Side chain changes in a nanobody designed against YwnH

The surface this nanobody covers on the putative phosphinothricin acetyltransferase YwnH is a patchwork of helices, strands and loops. It offers exposed backbone for hydrogen bonds, hydrophobic side chains to rest against, and a scattering of charges.

The target sequence: MNYEIREMLPQDETKVLEIFKQGIDSGIATFDTELPSSEAWNSSFLNDCRWVLENENNEVVGWCALKPVSKRDCFKGVAEVSIYFDTNYLGKGLGSVLLKKLILDSENHRFWTLQSNIFPENEASIKFHQKNGFRIVGKRDKIGQLHGEWKDLIMMERRSPNIF

The starting nanobody: QVQLVESGGGLVQAGGSLRLSCAASRYTSINYVAAWFRRAPGKEREFVAAIAWRTGATYYADSVKGRFTISRDHAKNTVSLQMNSLRPEDTAVYYCAIVNGAFNMGVFFEDYYWGQGTRVTVSA

The predicted pose of the binder on its target:
């Protein structure tokens, strides 16, 4: 089975949102409780560094994008990773290929630090990021609520060795 | 150590039904995803269905949507797969799997806990 990475196009948004909904419905991937509109999704993510993973039938089966961490200019090179895959296509280790593409492209766009915020119970995602060069920075105790329950977050980051 | 025990496989005629069960022992986390995968002779293991233990959210491969139903039983600590309207192409060894985390976040097969499998044969 052949997979291909390509730039995300506006017509991919329906599939991107369908895949994002799978993460929302899991209860362990995101604080989001409702699927955003196309407009809300687009305004939340940077225009640069948007990639999709495509199967041999040209169907989108994964996506990644970056959110800004802060409006302050001193943090303009810091972005938060969002990366999601269709559950129908699990188990092939294909996530690392997409994340490595995102990392390379982020450096080309002068992002010197990528961050990920992950629920502690999402051990699979923590391991996935560690295998791709992210380190655990720390745990944020009960920093937010999901469905009325206080949630810890593990903050992870990767500092580019190529931008100083 | 987590142990997964599947049951309910067997021989059935096309159009028939089977119910697979998977009991998880020594696994105390409620933050996991449980799934069924299958492997037909000469083919790679493929995803069938999954359920998020905490929320009850379900996920199905297109080939089984509408025919198969995954469910969980908190009291028995089991996951079941009800398979209706079975077809000869559903013939496979069915594996129960558990991962601690969301399936759609780049999970590797080496991070799954796997059962030994139960054989389902659907005759024409």
């Amino acid at each position: 089975m052949n997979y291909e990475i390509r730039e995300m196009l506006p017509q991919d948004e329906t599939k991107v949102l369908e895949i994002f909904k799978q993460g929302i419905d899991s209860g362990i991937a995101t604080f989001d409780t409702e699927l955003p509109s196309s407009e809300a999704w687009n305004s939340s993510f940077l225009n640069d560094c948007r990639w999709v993973l495509e199967n041999e039938n040209n169907e989108v089966v994964g996506w990644c994008a970056l959110k800004p961490v802060s409006k302050r200019d001193c943090f303009k090179g810091v972005a938060e990773v969002s990366i999601y895959f269709d559950t129908n296509y699990l188990g092939k280790g294909l996530g690392s290929v997409l994340l490595k593409k995102l990392i390379l492209d982020s450096e080309n766009h002068r992002f010197w630090t990528l961050q990920s915020n992950i629920f502690p119970e999402n051990e699979a995602s923590i391991k996935f990021h560690q295998k791709n060069g992210f380190r655990i920075v720390g745990k944020r105790d009960k920093i937010g609520q999901l469905h009325g329950e206080w949630k810890d977050l593990i903050m992870m980051e990767r500092r580019s060795p190529n931008i100083f | 150590q987590v142990q997964l025990v599947e049951s309910g496989g067997g021989l059935v005629q096309a159009g028939g039904s089977l119910r697979l069960s998977c009991a998880a022992s020594r696994y105390t986390s409620i933050n996991y995803v449980a799934a069924w995968f299958r492997r037909a002779p000469g083919k790679e293991r493929e995803f069938v269905a999954a359920i998020a233990w905490r929320t009850g959210a379900t996920y199905y491969a297109d080939s089984v949507k509408g025919r198969f139903t995954i469910s969980r039983d908190h009291a028995k600590n089991t996951v079941s797969l009800q398979m209706n309207s079975l077809r000869p192409e559903d013939t496979a060894v069915y594996y129960c799997a558990i991962v601690n985390g969301a399936f759609n976040m780049g999970v590797f097969f080496e991070d799954y806990y796997w059962g030994q499998g139960t054989r389902v044969t659907v005759s024409a």

Nothing here is measured in a lab: a model predicts the structures, and its judgment of each interface decides the outcome. Numbering runs sequentially along each chain, without an antibody scheme. Each trial changes the best design so far, within the binding loops CDR1, CDR2 and CDR3. Residues belong to the binder unless identified as the target's.

Problem 1. In CDR3, Val99 only grazes Ala124 on a target helix. What does leucine in place of Val99 do?

Solution. The variant is a poorer predicted binder, so the starting design stays. The model cannot place it reliably on the target, which leaves no contacts to explain the result.

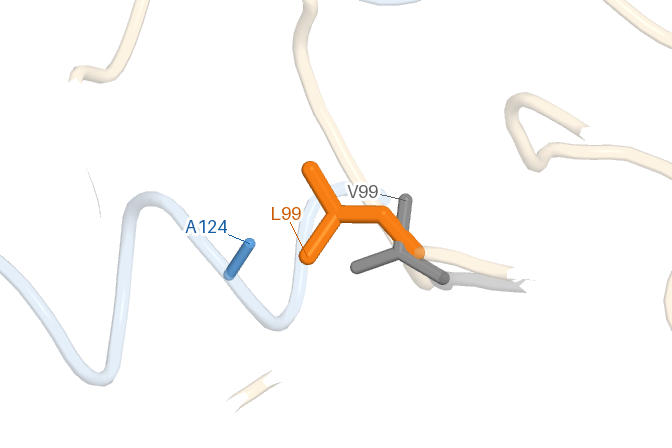
Leucine (orange) in place of Val99 (gray), beside target Ala124 (blue). Dashes in these pictures mark polar contacts in a single prediction; the text goes by what most predictions agree on, which may be fewer bonds.

Problem 2. Asn31 in CDR1 rests on target Glu121, while Phe108 in CDR3 lies against target Gly93, Phe128 and Lys131. How does the design fare with tyrosine in place of Asn31 and glycine in place of Phe108?

Solution. It is predicted to bind far better, and both changes carry forward. Tyr31 keeps the old contact, reaches target Ile28 and hydrogen bonds to target Glu149. Gly108 skims target Gly91 and Gly93, and Met105 now meets target Phe128. The added ring may help, or removing bulk may let CDR3 settle; this trial cannot separate the two.

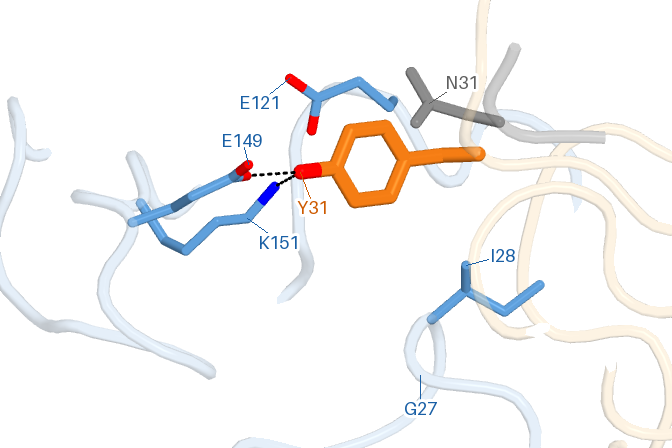
Tyrosine in place of Asn31, with target Ile28, Glu121 and Glu149.

Problem 3. Asn100 in CDR3 forms backbone hydrogen bonds with target Glu123 and Ala124, and its side chain also bonds to that glutamate. What about histidine in place of Asn100?

Solution. The predicted effect is negative, and asparagine stays. His100 still touches target Glu123 but loses its hydrogen bonds to it. The ring probably cannot reproduce the smaller amide's geometry.

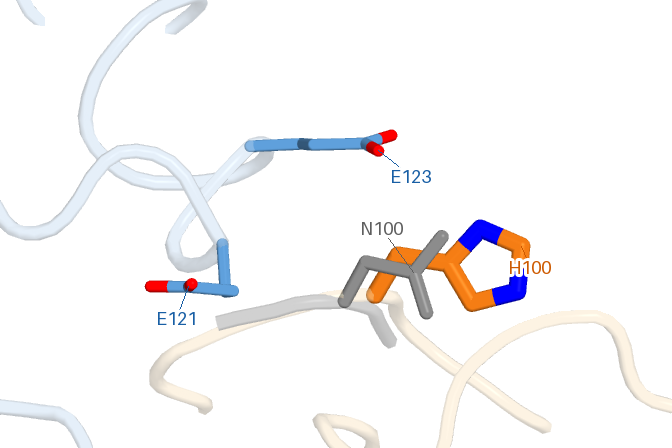
Histidine in place of Asn100, with target Glu121 and Glu123.

Problem 4. Gly101 in CDR3 brushes target Ile28, Glu121, Asn122 and Glu123. What follows from histidine in place of Gly101?

Solution. By the model, the variant is far less likely to bind, and it is dropped. His101 presses on target Ala124, while neighboring Asn100 loses hydrogen bonds to target Glu123 and Ala124. A side chain here seems to push the loop out of position.

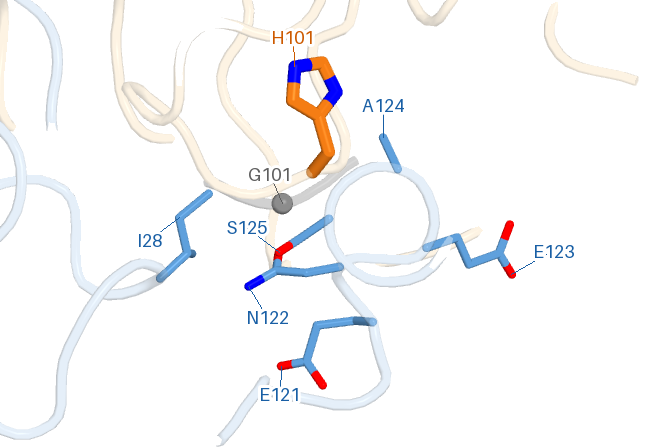
Histidine in place of Gly101, with target Ile28 and Glu121 through Ser125.

Problem 5. Tyr59 in CDR2 hydrogen bonds to the backbone of target Gln22 and Ser26 and leans on target Thr87. Val107 in CDR3 touches target Phe128 and shares a backbone bond with target Gly91. What happens with histidine in place of Tyr59 and isoleucine in place of Val107?

Solution. The pair is predicted to be strongly deleterious, so neither is kept. His59 retains only target Thr87, probably being too short for tyrosine's hydrogen bonds. Ile107 keeps its backbone bond but loses target Phe128. Either change could be responsible.

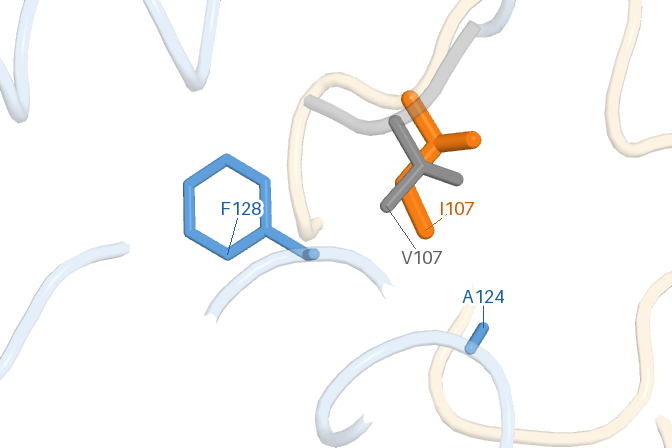
Isoleucine in place of Val107, with target Ala124 and Phe128.

Problem 6. Thr55 in CDR2 hydrogen bonds to the backbone of target Asp25 and touches target Ser26, while Gly101 lies lightly against the target around Asn122. How do histidine in place of Thr55 and leucine in place of Gly101 fare?

Solution. They make a far poorer predicted binder and are discarded. No dependable arrangement of the complex emerges. Crowding at position 101 would fit trial 4, though losing threonine's hydroxyl may matter too.

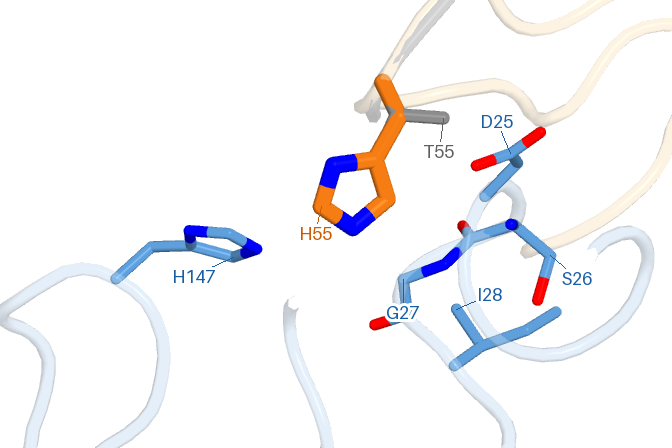
Histidine in place of Thr55, overlaid on the earlier design's pose, with target Asp25 and Ser26.

Problem 7. With Tyr31 and Gly108 present, Val99 still makes only glancing contact with target Ala124. What does leucine in place of Val99 do in this setting?

Solution. This time the predicted effect is positive, and Leu99 joins the best design so far. The longer side chain sits against target Ala124, although Glu110 loses its salt bridge to target Lys131. The contrast with trial 1 suggests that leucine's reach helps only when the surrounding loops accommodate it.

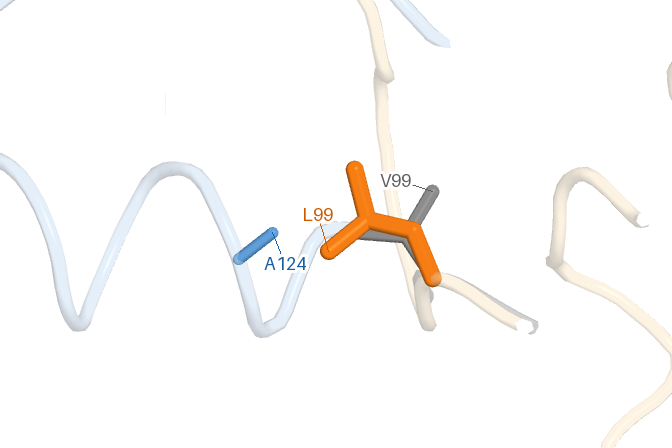
Leucine in place of Val99, next to target Ala124.

Problem 8. Val107 now shares backbone hydrogen bonds with target Gly91 and Gly93 and rests on target Phe128. What comes of tyrosine in place of Val107?

Solution. The design is predicted to bind much worse, so valine remains. Tyr107 actually adds contacts, with target Lys92, Ala124 and Ser125, but Met105 loses target Ser125 and Thr55 no longer rests on target Ser26. The large ring may win its space at the expense of the wider fit.

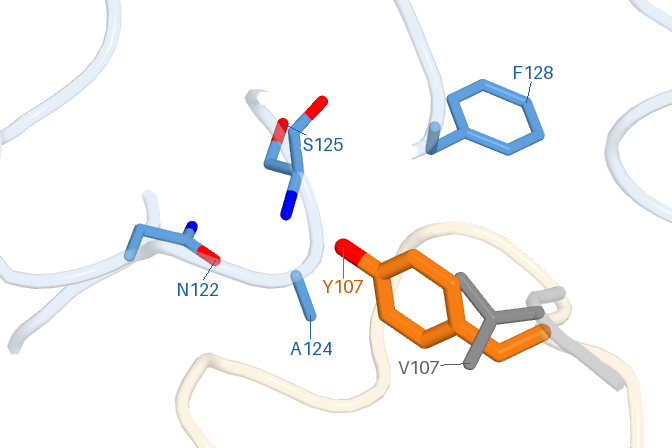
Tyrosine in place of Val107, with target Ala124, Ser125 and Phe128.

Problem 9. Arg54 in CDR2 forms a salt bridge with target Glu149, and Gly108 skims the target loop from Gly91 to Gly93. What about asparagine in place of Arg54 and histidine in place of Gly108?

Solution. The predicted effect is strongly negative, and both are dropped. The salt bridge disappears, His108 meets target Gly93, Val107 loses target Phe128, and CDR2 loses packing against target Ser26. Bulk at position 108 may shift the binder, but its effect is not isolated.

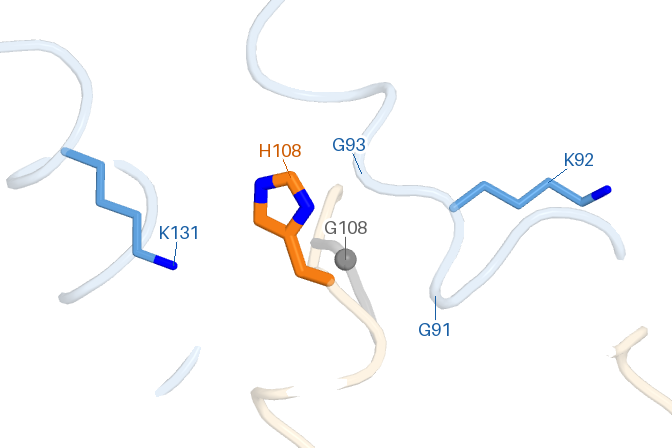
Histidine in place of Gly108, with target Gly91 through Gly93 and Lys131.

Problem 10. Ala57 in CDR2 touches target Asp25, and Met105 in CDR3 nestles against target Ser125 and Phe128. What results from arginine in place of Ala57 and lysine in place of Met105?

Solution. Binding becomes far less likely, by the model, and neither change survives. With no trustworthy placement, the reason is a guess: lysine may bury a charge beside a hydrophobic ring, or arginine may not fit where alanine does.

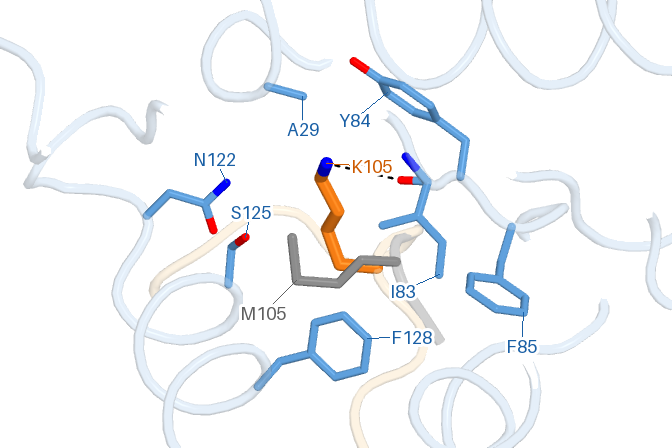
Lysine in place of Met105, with target Tyr84, Ser125 and Phe128.

Problem 11. Gly101 grazes target Ile28 and the target stretch from Glu121 to Ala124, while Met105 contacts target Ser125 and Phe128. How does the design respond to valine in place of Gly101 and tryptophan in place of Met105?

Solution. It is a much poorer predicted binder and is set aside. The model finds no convincing way to seat it. Both changes add bulk, so crowding is plausible, but no contacts confirm it.

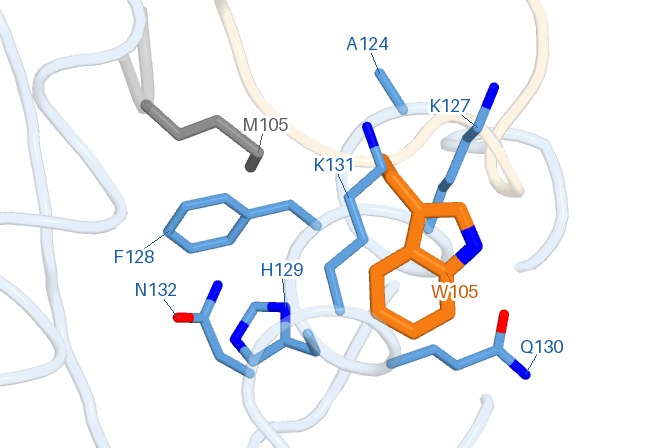
Tryptophan in place of Met105, overlaid on the earlier design's pose, with target Ala124, Phe128 and Lys131.

Problem 12. In CDR3, Phe109 and Tyr112 both lie against target Gly91, and Phe109 shares a backbone hydrogen bond with it. What do glutamate in place of Phe109 and phenylalanine in place of Tyr112 do?

Solution. Together they are predicted to be beneficial, and both carry forward. Glu109 preserves the old contacts, suggesting that a ring is unnecessary there. Phe112 shifts to target Leu90, a hydrophobic partner suited to a ring without a hydroxyl. Framework residues Phe47 and Asp62 also pick up target Asn88. Neither change can take sole credit.

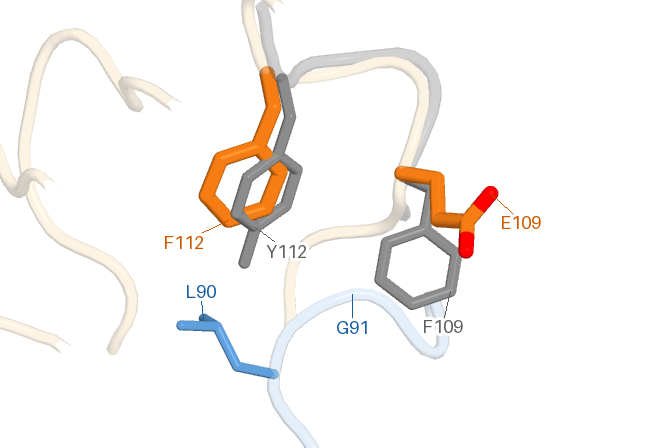
Glutamate in place of Phe109 and phenylalanine in place of Tyr112, with target Leu90 and Gly91.

Problem 13. Tyr59 lies against target Gln22 and Thr87 and hydrogen bonds to the target backbone at Gln22 and Ser26. What is the effect of glutamine in place of Tyr59?

Solution. The variant is predicted to bind worse, so tyrosine stays. Gln59 keeps the packing but not the hydrogen bonds. As with histidine, the likely shortfall is a hydroxyl held out far enough to reach the target helix.

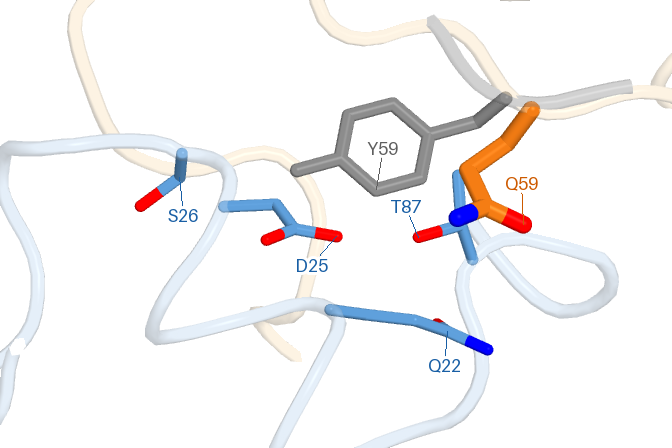
Glutamine in place of Tyr59, with target Gln22, Ser26 and Thr87.

Problem 14. Leu99 rests on target Ala124, and Gly108 just brushes target Gly91 through Gly93. What happens with valine in place of Leu99 and tyrosine in place of Gly108?

Solution. This combination is predicted to be highly deleterious and is not kept. Val99 hardly reaches target Ala124. Tyr108 gains target Gly93, Ser96 and Lys131, but Asp62 and Asn104 lose hydrogen bonds to target Asn88 and Ile83, respectively. Undoing the leucine probably costs something, and the ring may also disturb the fit.

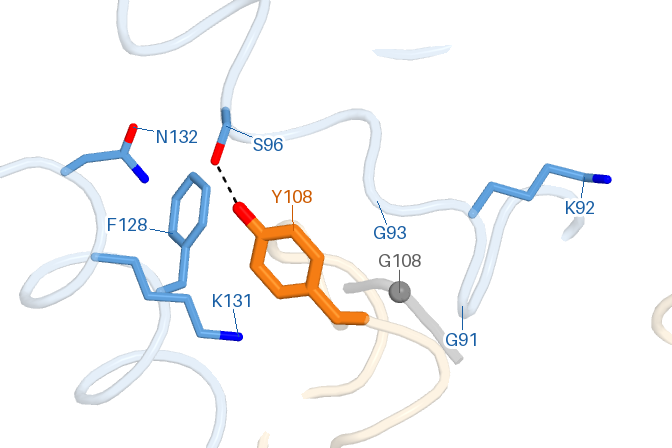
Tyrosine in place of Gly108, with target Gly93, Ser96 and Lys131.

Problem 15. Arg54 pairs its positive charge with Glu149 on a target strand. How does phenylalanine in place of Arg54 fare?

Solution. The change is predicted to be roughly neutral, and arginine is retained. Phe54 loses the salt bridge and only grazes target Gly27. The bridge apparently adds little, perhaps because water competes for both charges.

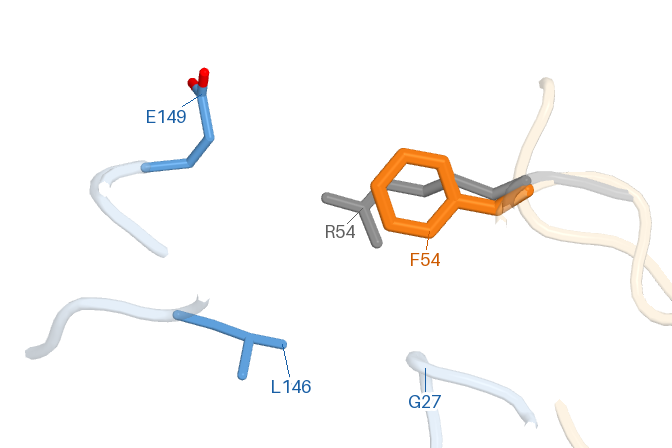
Phenylalanine in place of Arg54, with target Gly27, Leu146 and Glu149.

Problem 16. Tyr31 touches target Ile28 and Glu121, and Met105 touches target Ser125 and Phe128. What follows from asparagine in place of Tyr31 and threonine in place of Met105?

Solution. By the model, binding is about as likely as before, and neither change is adopted. Asn31 keeps only target Glu121, while Thr105 keeps methionine's partners. Unless opposing effects cancel, neither larger side chain is essential, which hints that Gly108 matters more than Tyr31 in trial 2.

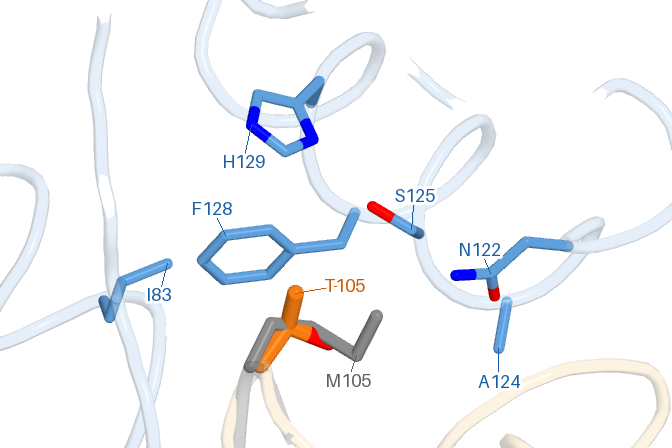
Threonine in place of Met105, with target Ile83, Ser125 and Phe128.

The best design overall comes from trial 12 and is a far better predicted binder than the start. It carries Tyr31, Leu99, Gly108, Glu109 and Phe112, and its interface is modelled with confidence.

The final sequence: QVQLVESGGGLVQAGGSLRLSCAASRYTSIYYVAAWFRRAPGKEREFVAAIAWRTGATYYADSVKGRFTISRDHAKNTVSLQMNSLRPEDTAVYYCAILNGAFNMGVGEEDFYWGQGTRVTVSA

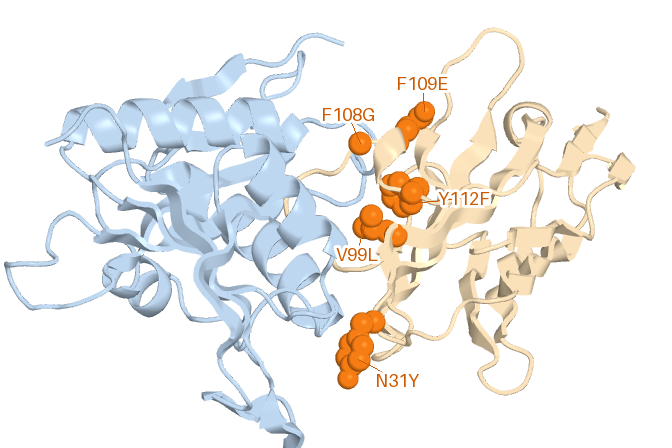
The final complex, with the target pale blue, the binder pale orange and side chains that differ from the start as orange spheres.

Against this target, the predictions favor a CDR3 that lies close enough to bond backbone to backbone. Asn100 does so with target Glu123 and Ala124, Asn104 with target Phe85, and Gly106, Val107 and Glu109 with the target stretch from Gly91 to Gly95. That fit appears to suit asparagine at 100, glycine at 101 and 108, compact valine at 107, and an uncharged side chain of modest size at 105.

Around this core, the predictions favor tyrosine at 59 to reach the target backbone, and leucine at 99 once the surrounding loops allow it. Phe112 joins Phe37, Phe47 and Phe103 around target Leu90, though its benefit is seen only together with Glu109. Positions 31 and 54 look more tolerant.

The things to avoid are bulk at 101 and 107, and lost hydrogen bonds at 59 and 100. Paired changes also argue, less firmly, against rings at 108 and lysine or tryptophan at 105. On this surface, a larger side chain can gain contacts of its own and still make a poorer predicted binder.